# Designing a nanobody against Shewanella OrgA

The target is oxygen-regulated invasion protein OrgA from Shewanella, possibly a single domain of it: MAQMILKYQDKHELILHPAARNAFDVMQSFPGLCNRHALPASIRSEFASQTICCLEHTDSRVKSNKVKHRVRTFQFYSPIWAASFWDNGRPPEGTLLIYEANIQDQLTPEIIEKKAWLSLLQLLCLSINSKNVAFFIDAWRHGLPEQFSRELFERNTLPDQLFCDLLSISRGTLVQQRQRQSPKCPTSDSVDIVSELTMPWEPK

The starting nanobody, numbered sequentially along the chain rather than by an antibody scheme: QVQLVESGGGLVQAGGSLRLSCAASGSIDDVYAMGWYRQAPGKQRELVAAILSDGSIVYADSVKGRFTLSRDNAKNTVYLQMNSLKPEDTAVYYCNVNLDGNYWGQGTQVTVSS

Co-folded model of the target and the binder:
């Protein structure tokens, strides 16, 4: 079994592998966490260009010397979440495909389905707990160097509204979360809320 | 319709060097990739290095820093410079052209003695 590579072009046909359909339908049944249109176009393109794993489908009706006249068809199966960033169901031109053209190997429909489900499980395992979104945003903002903020978002600082647009949440949600996790401190004339929120995070 | 002519394999001591050549003849107007794969006895054929249509190069992790792939665009020839060879590099090396399908050379044996 040889894994082969090429750069995707619009003349290629790219479709979902049938064995990945159930996992894909589960993914599409739930609202996305991310409003991708709130991302700059360059970042959207970066996310859309994830390397994808495919099986090349060979039409057995086509014999030998007609290869030049057929459309090459690739059936993708992992990671299925990459398709959430595609326009018109297609990755950008130049997206790297890793594919197999010989199906007599150990890449069975069962293995393909398992890989599709694993890509969805990976997404779930890396998700931020929704109750902690405000703290994640605050930690991310403080950790991101200003230079990268300028390069990625064309801004020196990232306001709460950017994250609200990105995550489709209200500013009120962020306020509520900060209040619950920064409860009433003992009365002090010099309590610095920002300082408390930026104290080192050590889960123990 | 594309014919591939490989050369440069052979026997070499560990730490030595070899250079493989693969010349493509015939029409290759729509080349998506050109490069080298290898197959050791009892193992599956694996990617070694490939030049993609945009000129970028992909290497297997096991050969990064030791092998260098290059292409002579005028001659549609790829070269694989193999340095610091190890016994685990022993395999049949196959030239591949990814065009309207996959084209393979006959293979050339590389044997690295300890």
């Amino acid at each position: 079994m040889a894994q082969m590579i090429l750069k995707y072009q619009d003349k290629h046909e790219l479709i979902l592998h049938p064995a990945a359909r159930n996992a894909f339908d589960v993914m599409q049944s739930f609202p996305g966490l991310c409003n991708r249109h709130a991302l700059p176009a360059s970042i959207r393109s970066e996310f859309a260009s994830q390397t994808i794993c495919c099986l090349e489908h060979t039409d057995s009706r086509v014999k030998s010397n007609k290869v030049k006249h057929r459309v090459r068809t690739f059936q993708f199966y992992s990671p299925i979440w990459a398709a959430s960033f595609w326009d018109n169901g297609r990755p950008p031109e130049g997206t790297l495909l890793i594919y197999e053209a010989n199906i007599q190997d150990q890449l069975t429909p069962e293995i393909i389905e398992k890989k599709a489900w694993l890509s969805l499980l990976q997404l779930l395992c890396l998700s931020i707990n929704s109750k902690n979104v405000a703290f994640f945003i605050d930690a991310w903002r403080h950790g991101l160097p200003e230079q990268f903020s300028r390069e990625l978002f064309e801004r020196n600082t990232l306001p709460d509204q950017l994250f609200c647009d990105l995550l489709s949440i209200s500013r009120g949600t962020l306020v509520q979360q900060r209040q619950r996790q920064s409860p009433k401190c003992p009365t002090s004339d010099s309590v610095d809320i920002v300082s408390e929120l930026t104290m080192p995070w050590e889960p123990k | 319709q594309v014919q591939l002519v490989e050369s440069g394999g052979g026997l070499v001591q560990a730490g030595g060097s070899l250079r493989l050549s693969c010349a493509a003849s015939g029409s290759i107007d729509d080349v998506y990739a050109m490069g080298w794969y290898r197959q050791a006895p009892g193992k599956q054929r694996e990617l070694v290095a490939a030049i993609l249509s945009d000129g970028s190069i992909v290497y297997a992790d096991s050969v990064k820093g030791r092998f260098t792939l290059s292409r002579d665009n005028a001659k549609n020839t790829v070269y694989l410079q193999m340095n610091s060879l190890k016994p685990e590099d022993t395999a049949v090396y196959y030239c591949n052209v990814n065009l309207d399908g996959n084209y393979w050379g006959q293979g050339t044996q590389v044997t690295v003695s300890s």

All structures and binding outcomes here are computed predictions, and none is a measurement.

1. Q: Suppose N102E is introduced into the nanobody's CDR3. Is binding predicted to drop?

A: Yes, it is predicted to drop, so the starting sequence remains the working design. The substitution trades a neutral amide for a negative charge. Neither version has a reliable placement on OrgA, so contacts cannot explain the difference.

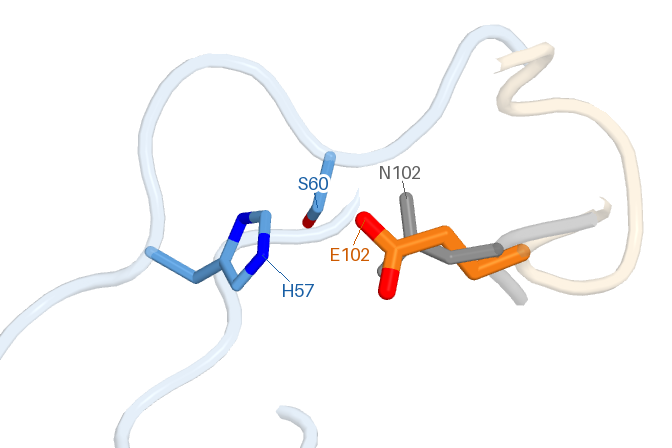
N102E near target His57 and Ser60, with the designs superimposed, the old side chain gray, the new one orange and target residues blue. In every panel, a dashed line is a polar contact in that particular model; the text goes by what most predictions agree on, which may be fewer bonds.

2. Q: How does the L52Y candidate, altered in CDR2, bind compared with the working design?

A: It is predicted to bind more weakly and is set aside. Tyrosine is larger and more rigid than leucine, but with the binding position still uncertain, there is no basis for blaming a clash.

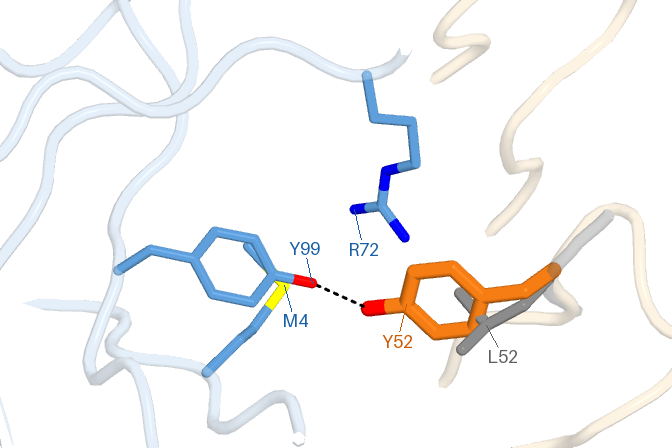
L52Y near target Met4, Arg72 and Tyr99, with the designs superimposed.

3. Q: Where does N98L+N102W stand against the working design in affinity?

A: Its predicted affinity falls short. Two polar CDR3 residues become hydrophobic, which can pay off when there is a surface to bury them against. No dependable interface appears, and the two effects cannot be separated.

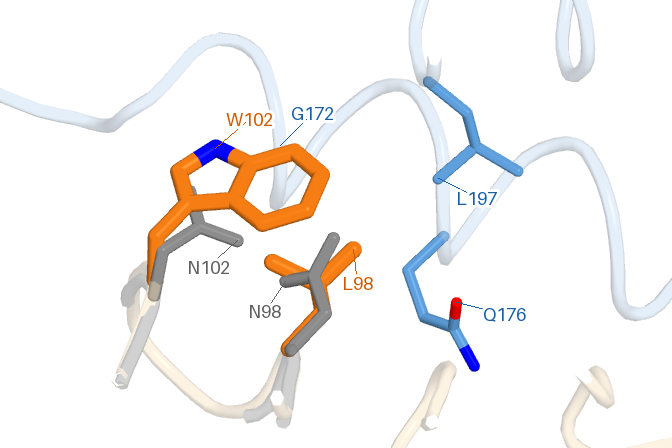
N98L+N102W near target Gly172, Gln176 and Leu197, with the designs superimposed.

4. Q: Could D30R+V58I weaken the interaction?

A: Yes, the prediction is that it does. The candidate reverses a charge in CDR1 and adds a methyl group in CDR2. It has no settled position on the target, leaving the cause open.

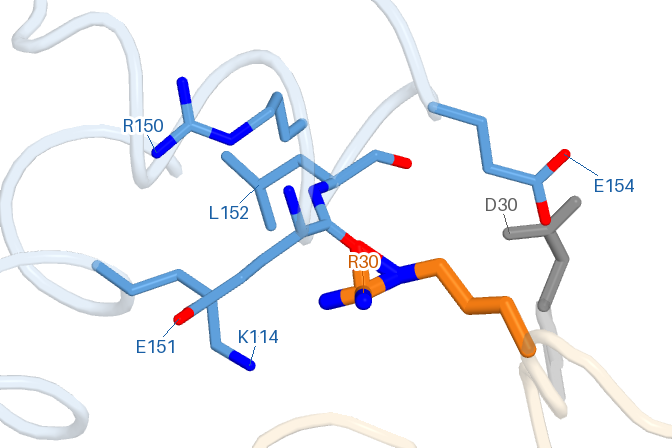
D30R near target Lys114, Arg150, Glu151 and Glu154, with the designs superimposed.

5. Q: If Y32H is made in CDR1, is binding predicted to fall?

A: Yes, predicted binding falls. Histidine keeps an aromatic ring at this position, though a smaller and more polar one. Neither complex is certain enough to show what the exchange costs.

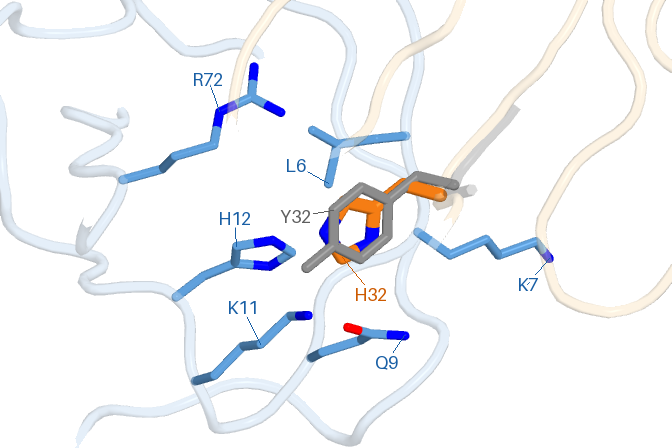
Y32H with target Leu6, Gln9, Lys11, His12 and Arg72.

6. Q: How does Y32S+D100G+N102K bind relative to the working design?

A: It binds less tightly in the model. CDR1 loses a ring, while CDR3 loses an acid and gains a positive charge. There are no trustworthy contacts to single out any of these changes.

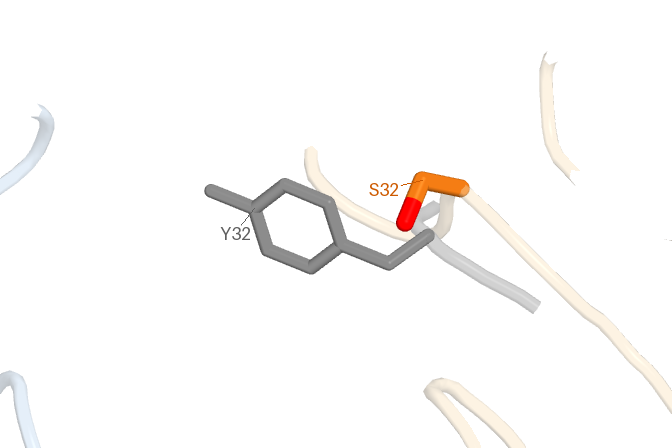
Y32S with the designs superimposed and no target residue near enough to draw.

7. Q: How does the affinity of A33S+L52I+V58L compare with that of the working design?

A: The computed affinity is lower. These are mild substitutions, adding a hydroxyl in CDR1 and reshaping two hydrophobic side chains in CDR2. The placement remains unresolved, so the result says little about any one of them.

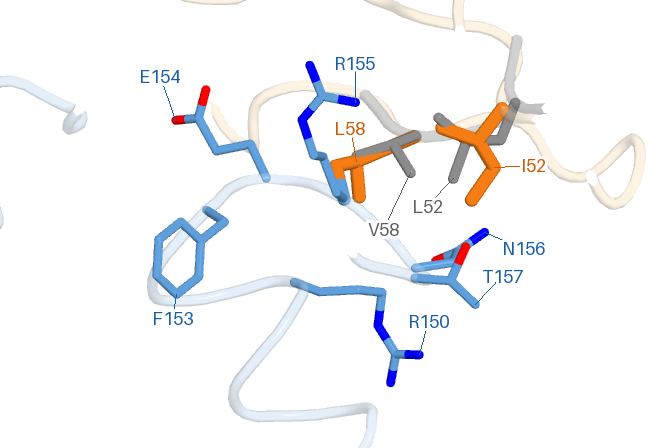
L52I+V58L near target Arg150, Phe153, Glu154 and Arg155, with the designs superimposed.

8. Q: Might S53T, in CDR2, loosen the interaction?

A: Yes, it is expected to. Threonine keeps serine's hydroxyl and adds a methyl group beside the backbone. That can restrict a loop, but the modelled complexes are too uncertain to tell whether it matters here.

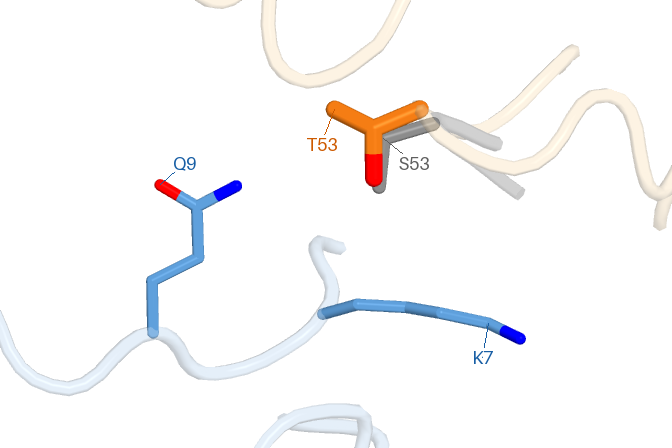
S53T with target Lys7 and Gln9.

9. Q: Assume A33V is introduced in CDR1. Does predicted binding decline?

A: Yes, the prediction is a decline. Valine needs more room than alanine, although without a credible binding position, crowding is only a guess.

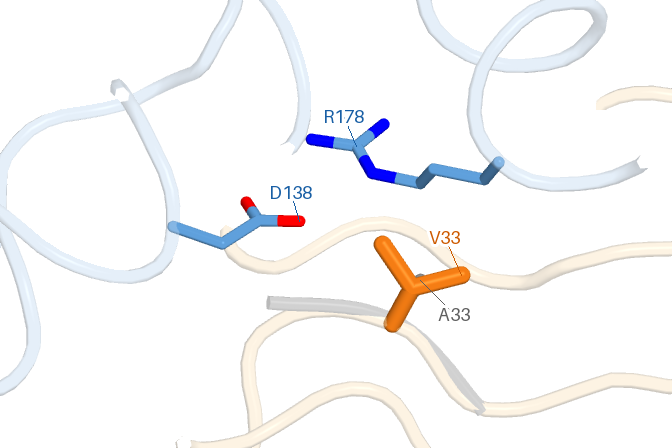
A33V near target Asp138 and Arg178, with the designs superimposed.

10. Q: How does the D100N candidate bind next to the working design?

A: It is modelled as the weaker binder, and the starting sequence stays in place. Asparagine has nearly the shape of aspartate without its charge. This hints that the CDR3 acid is useful, though no reliable contact backs that up.

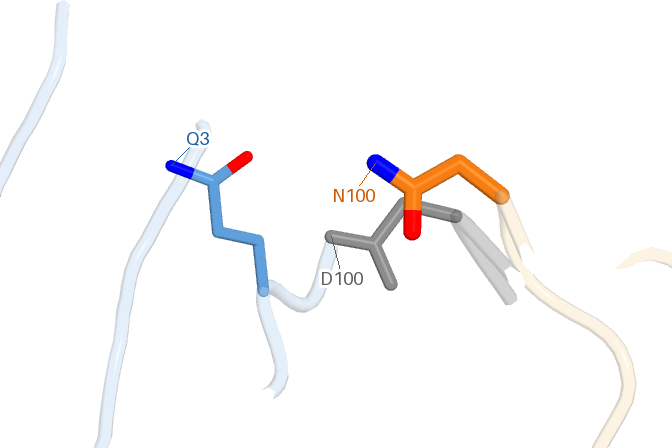
D100N near target Gln3, with the designs superimposed.

11. Q: Where does G101E, in CDR3, put affinity relative to the working design?

A: It comes out ahead in the prediction and becomes the working design. The nanobody now takes up a recognizable position on OrgA, yet the new Glu101 only grazes target Arg72. An acid may suit that positively charged neighborhood, or replacing glycine may steady the loop. So faint a contact does not settle the matter.

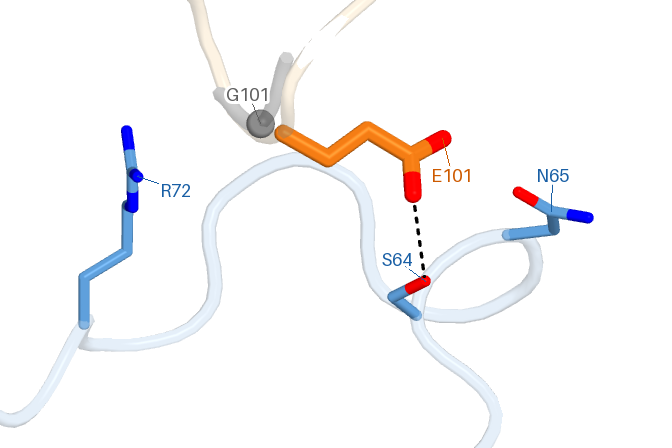
G101E with target Ser64, Asn65 and Arg72.

12. Q: Could Y32V+L99F weaken binding?

A: Yes, the predicted loss is large, and the candidate is dropped. In the working design, binder Tyr32 rests against target Leu6, Gln9, Lys11 and His12 and hydrogen-bonds to Lys11. Binder Leu99, in CDR3, makes a backbone hydrogen bond to target Arg72. After the substitutions, the nanobody no longer has a dependable placement. Valine cannot supply tyrosine's side-chain hydrogen bond, and phenylalanine may disturb CDR3, so either could be responsible.

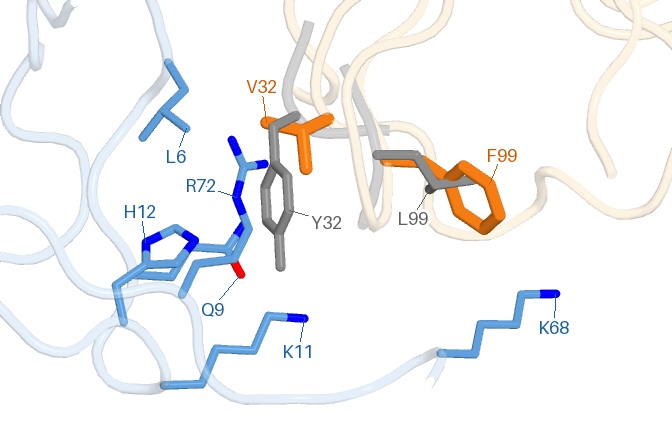
Y32V+L99F with target Leu6, Gln9, Lys11, His12, Lys68 and Arg72, with the designs superimposed.

13. Q: Suppose A33S+N98D is introduced. Is binding predicted to drop?

A: No, it is predicted to rise, and both substitutions join G101E in the working design. Binder Asn98 had hydrogen-bonded to target Arg72, Tyr99 and the backbone of Ile5. Asp98 gives up the backbone bond, keeps the one to Tyr99 and forms a salt bridge with Arg72. Binder residue 33 only brushes target Ile5 as either alanine or serine, so the charge pair is the likelier explanation, though it is not tested alone. The gain comes despite losses elsewhere: binder Tyr32 leaves target Leu6, Leu99 loses its backbone bond to Arg72, and Asn102 stops packing against Met4.

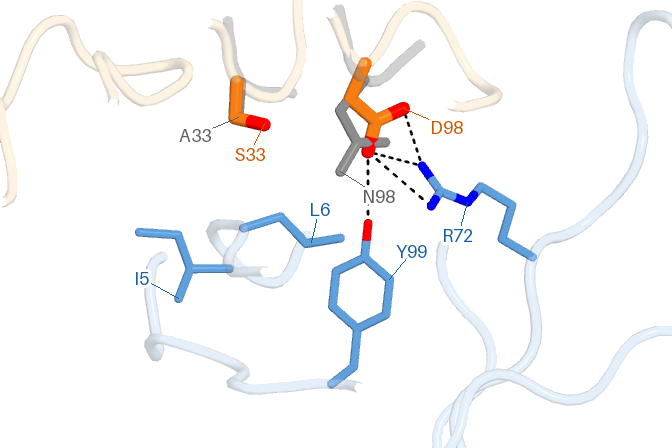
A33S+N98D with target Ile5, Leu6, Arg72 and Tyr99.

14. Q: How does S33G+S53E+D100K bind compared with the working design?

A: It is predicted to bind far more weakly and is discarded. All three original residues touch OrgA only lightly: Ser33 at target Ile5, Ser53 at Lys7 and Gln9, and Asp100 at Arg70 and Arg72. Even so, the candidate loses its defined binding position. Lysine near two arginines could be repelled, but the changes in CDR1 and CDR2 may also contribute.

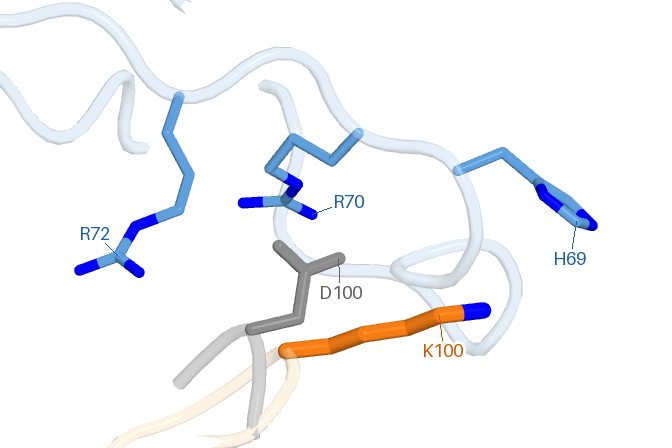
D100K with target His69, Arg70 and Arg72, with the designs superimposed.

15. Q: How does Y32I+D100E measure up to the working design in affinity?

A: It falls short in the prediction and is not kept. Binder Ile32 packs against target Leu6, but tyrosine's contacts with Gln9, Lys11 and His12 are gone, including the hydrogen bond to Lys11. The longer Glu100 lies against target Lys68, where aspartate had skimmed Arg70 and Arg72. Binder Trp104 also gains contact with target Met4. The new packing plausibly fails to repay the loss at the polar Lys11 and His12 loop.

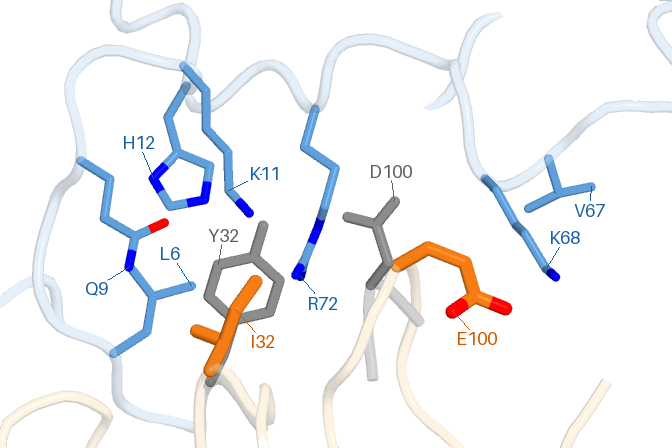
Y32I+D100E with target Leu6, Gln9, Lys11, His12, Lys68 and Arg72.

16. Q: Could S33W+S53T+V58I weaken the interaction?

A: Yes, it is expected to weaken it greatly, so the working design stands. Binder Val58 had packed against target Ile5, with Ser33 just reaching the same residue and Ser53 at the edge of Lys7 and Gln9. The candidate has no convincing placement. Each substitution adds bulk along this target strand, tryptophan most of all, so crowding is a reasonable inference. S53T also lowers predicted binding by itself in candidate 8.

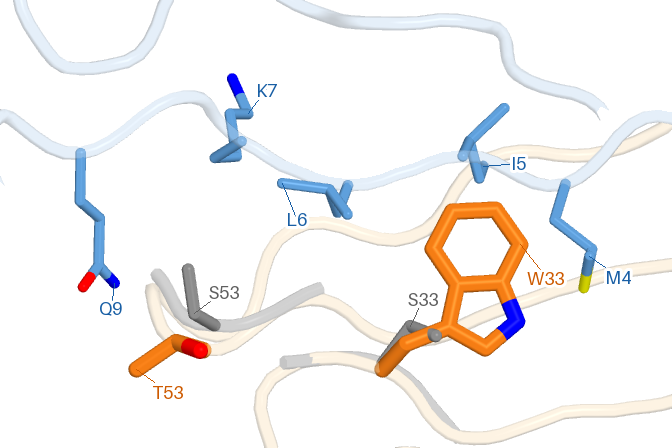
S33W+S53T with target Met4, Ile5, Leu6, Lys7 and Gln9.

17. Q: Assume Y32D+D98G+L99I is introduced. Is binding predicted to fall?

A: No, predicted binding rises, and this becomes the working design. Binder Tyr32 had lain against target Gln9, Lys11 and His12, with a hydrogen bond to Lys11. Asp32 forms salt bridges with both Lys11 and Arg72, hydrogen-bonds to His12, and packs against Leu6 and His12. Gly98 surrenders the Arg72 salt bridge and the bond to target Tyr99. It now only grazes Arg72, as does Ile99, whose leucine predecessor had no steady contact. Elsewhere, binder Glu101 gains a salt bridge with target Arg61, and Asn102 and Trp104 pack against Met4. Arg72 thus changes acidic partners, and glycine may let CDR3 resettle, but no substitution can be credited alone.

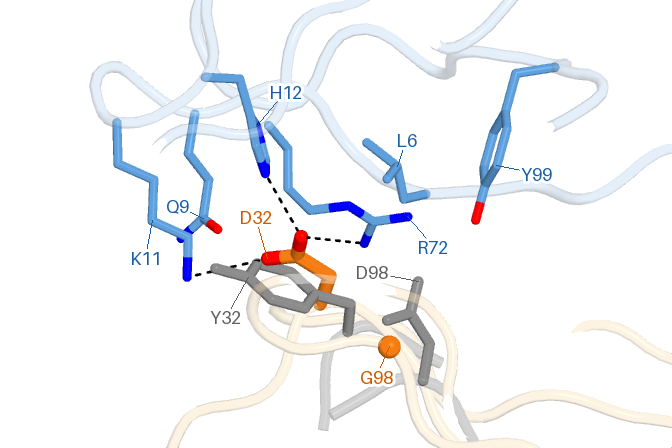
Y32D+D98G with target Leu6, Gln9, Lys11, His12, Arg72 and Tyr99.

The best design overall is candidate 17, which carries Y32D+A33S+N98G+L99I+G101E relative to the start. It is predicted to bind far better than the starting nanobody, with moderate confidence in the modelled interface.

Its sequence: QVQLVESGGGLVQAGGSLRLSCAASGSIDDVDSMGWYRQAPGKQRELVAAILSDGSIVYADSVKGRFTLSRDNAKNTVYLQMNSLKPEDTAVYYCNVGIDENYWGQGTQVTVSS

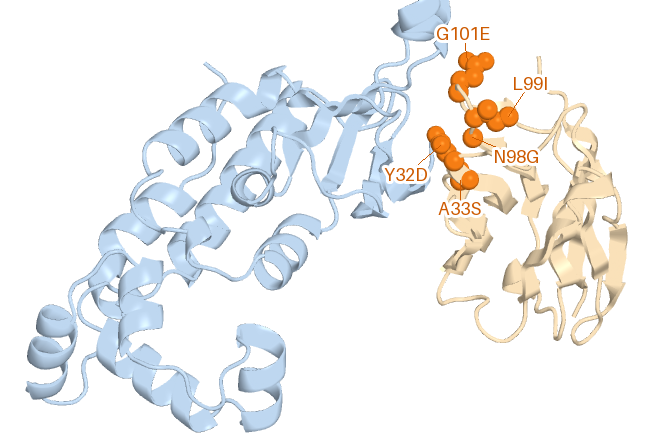
The whole final complex, with the target pale blue, the binder pale orange and side chains that differ from the start as orange spheres.

What does OrgA want from a binder? The predictions favor acids placed against its basic residues. Binder Asp32 pairs with target Lys11 and Arg72, Asp54 with Lys7, and Glu101 with Arg61 on a helix. Arg72 has an acidic partner in both of the most improved designs, from position 98 in one and position 32 in the other.

They also favor hydrophobic cover for the target's N-terminal stretch, much of it supplied by the nanobody framework. Binder Tyr37 and Trp104 pack against target Met4, while Tyr37 and Arg45 meet Ala2. Leu47, Leu52 and Val58 gather around target Ile5, with Leu52 also reaching Lys7. Binder Asn102 packs against Met4 and offers a polar group to target Tyr99. Most of these residues are never varied alone, so their roles are read from the modelled structure.

The predictions lean toward small side chains at binder positions 33 and 53, and toward keeping Asp100. They disfavor candidates with valine or isoleucine at 32, added bulk beside the target's Ile5 strand, or lysine at 100 near its arginines, although much of that evidence comes from combined substitutions.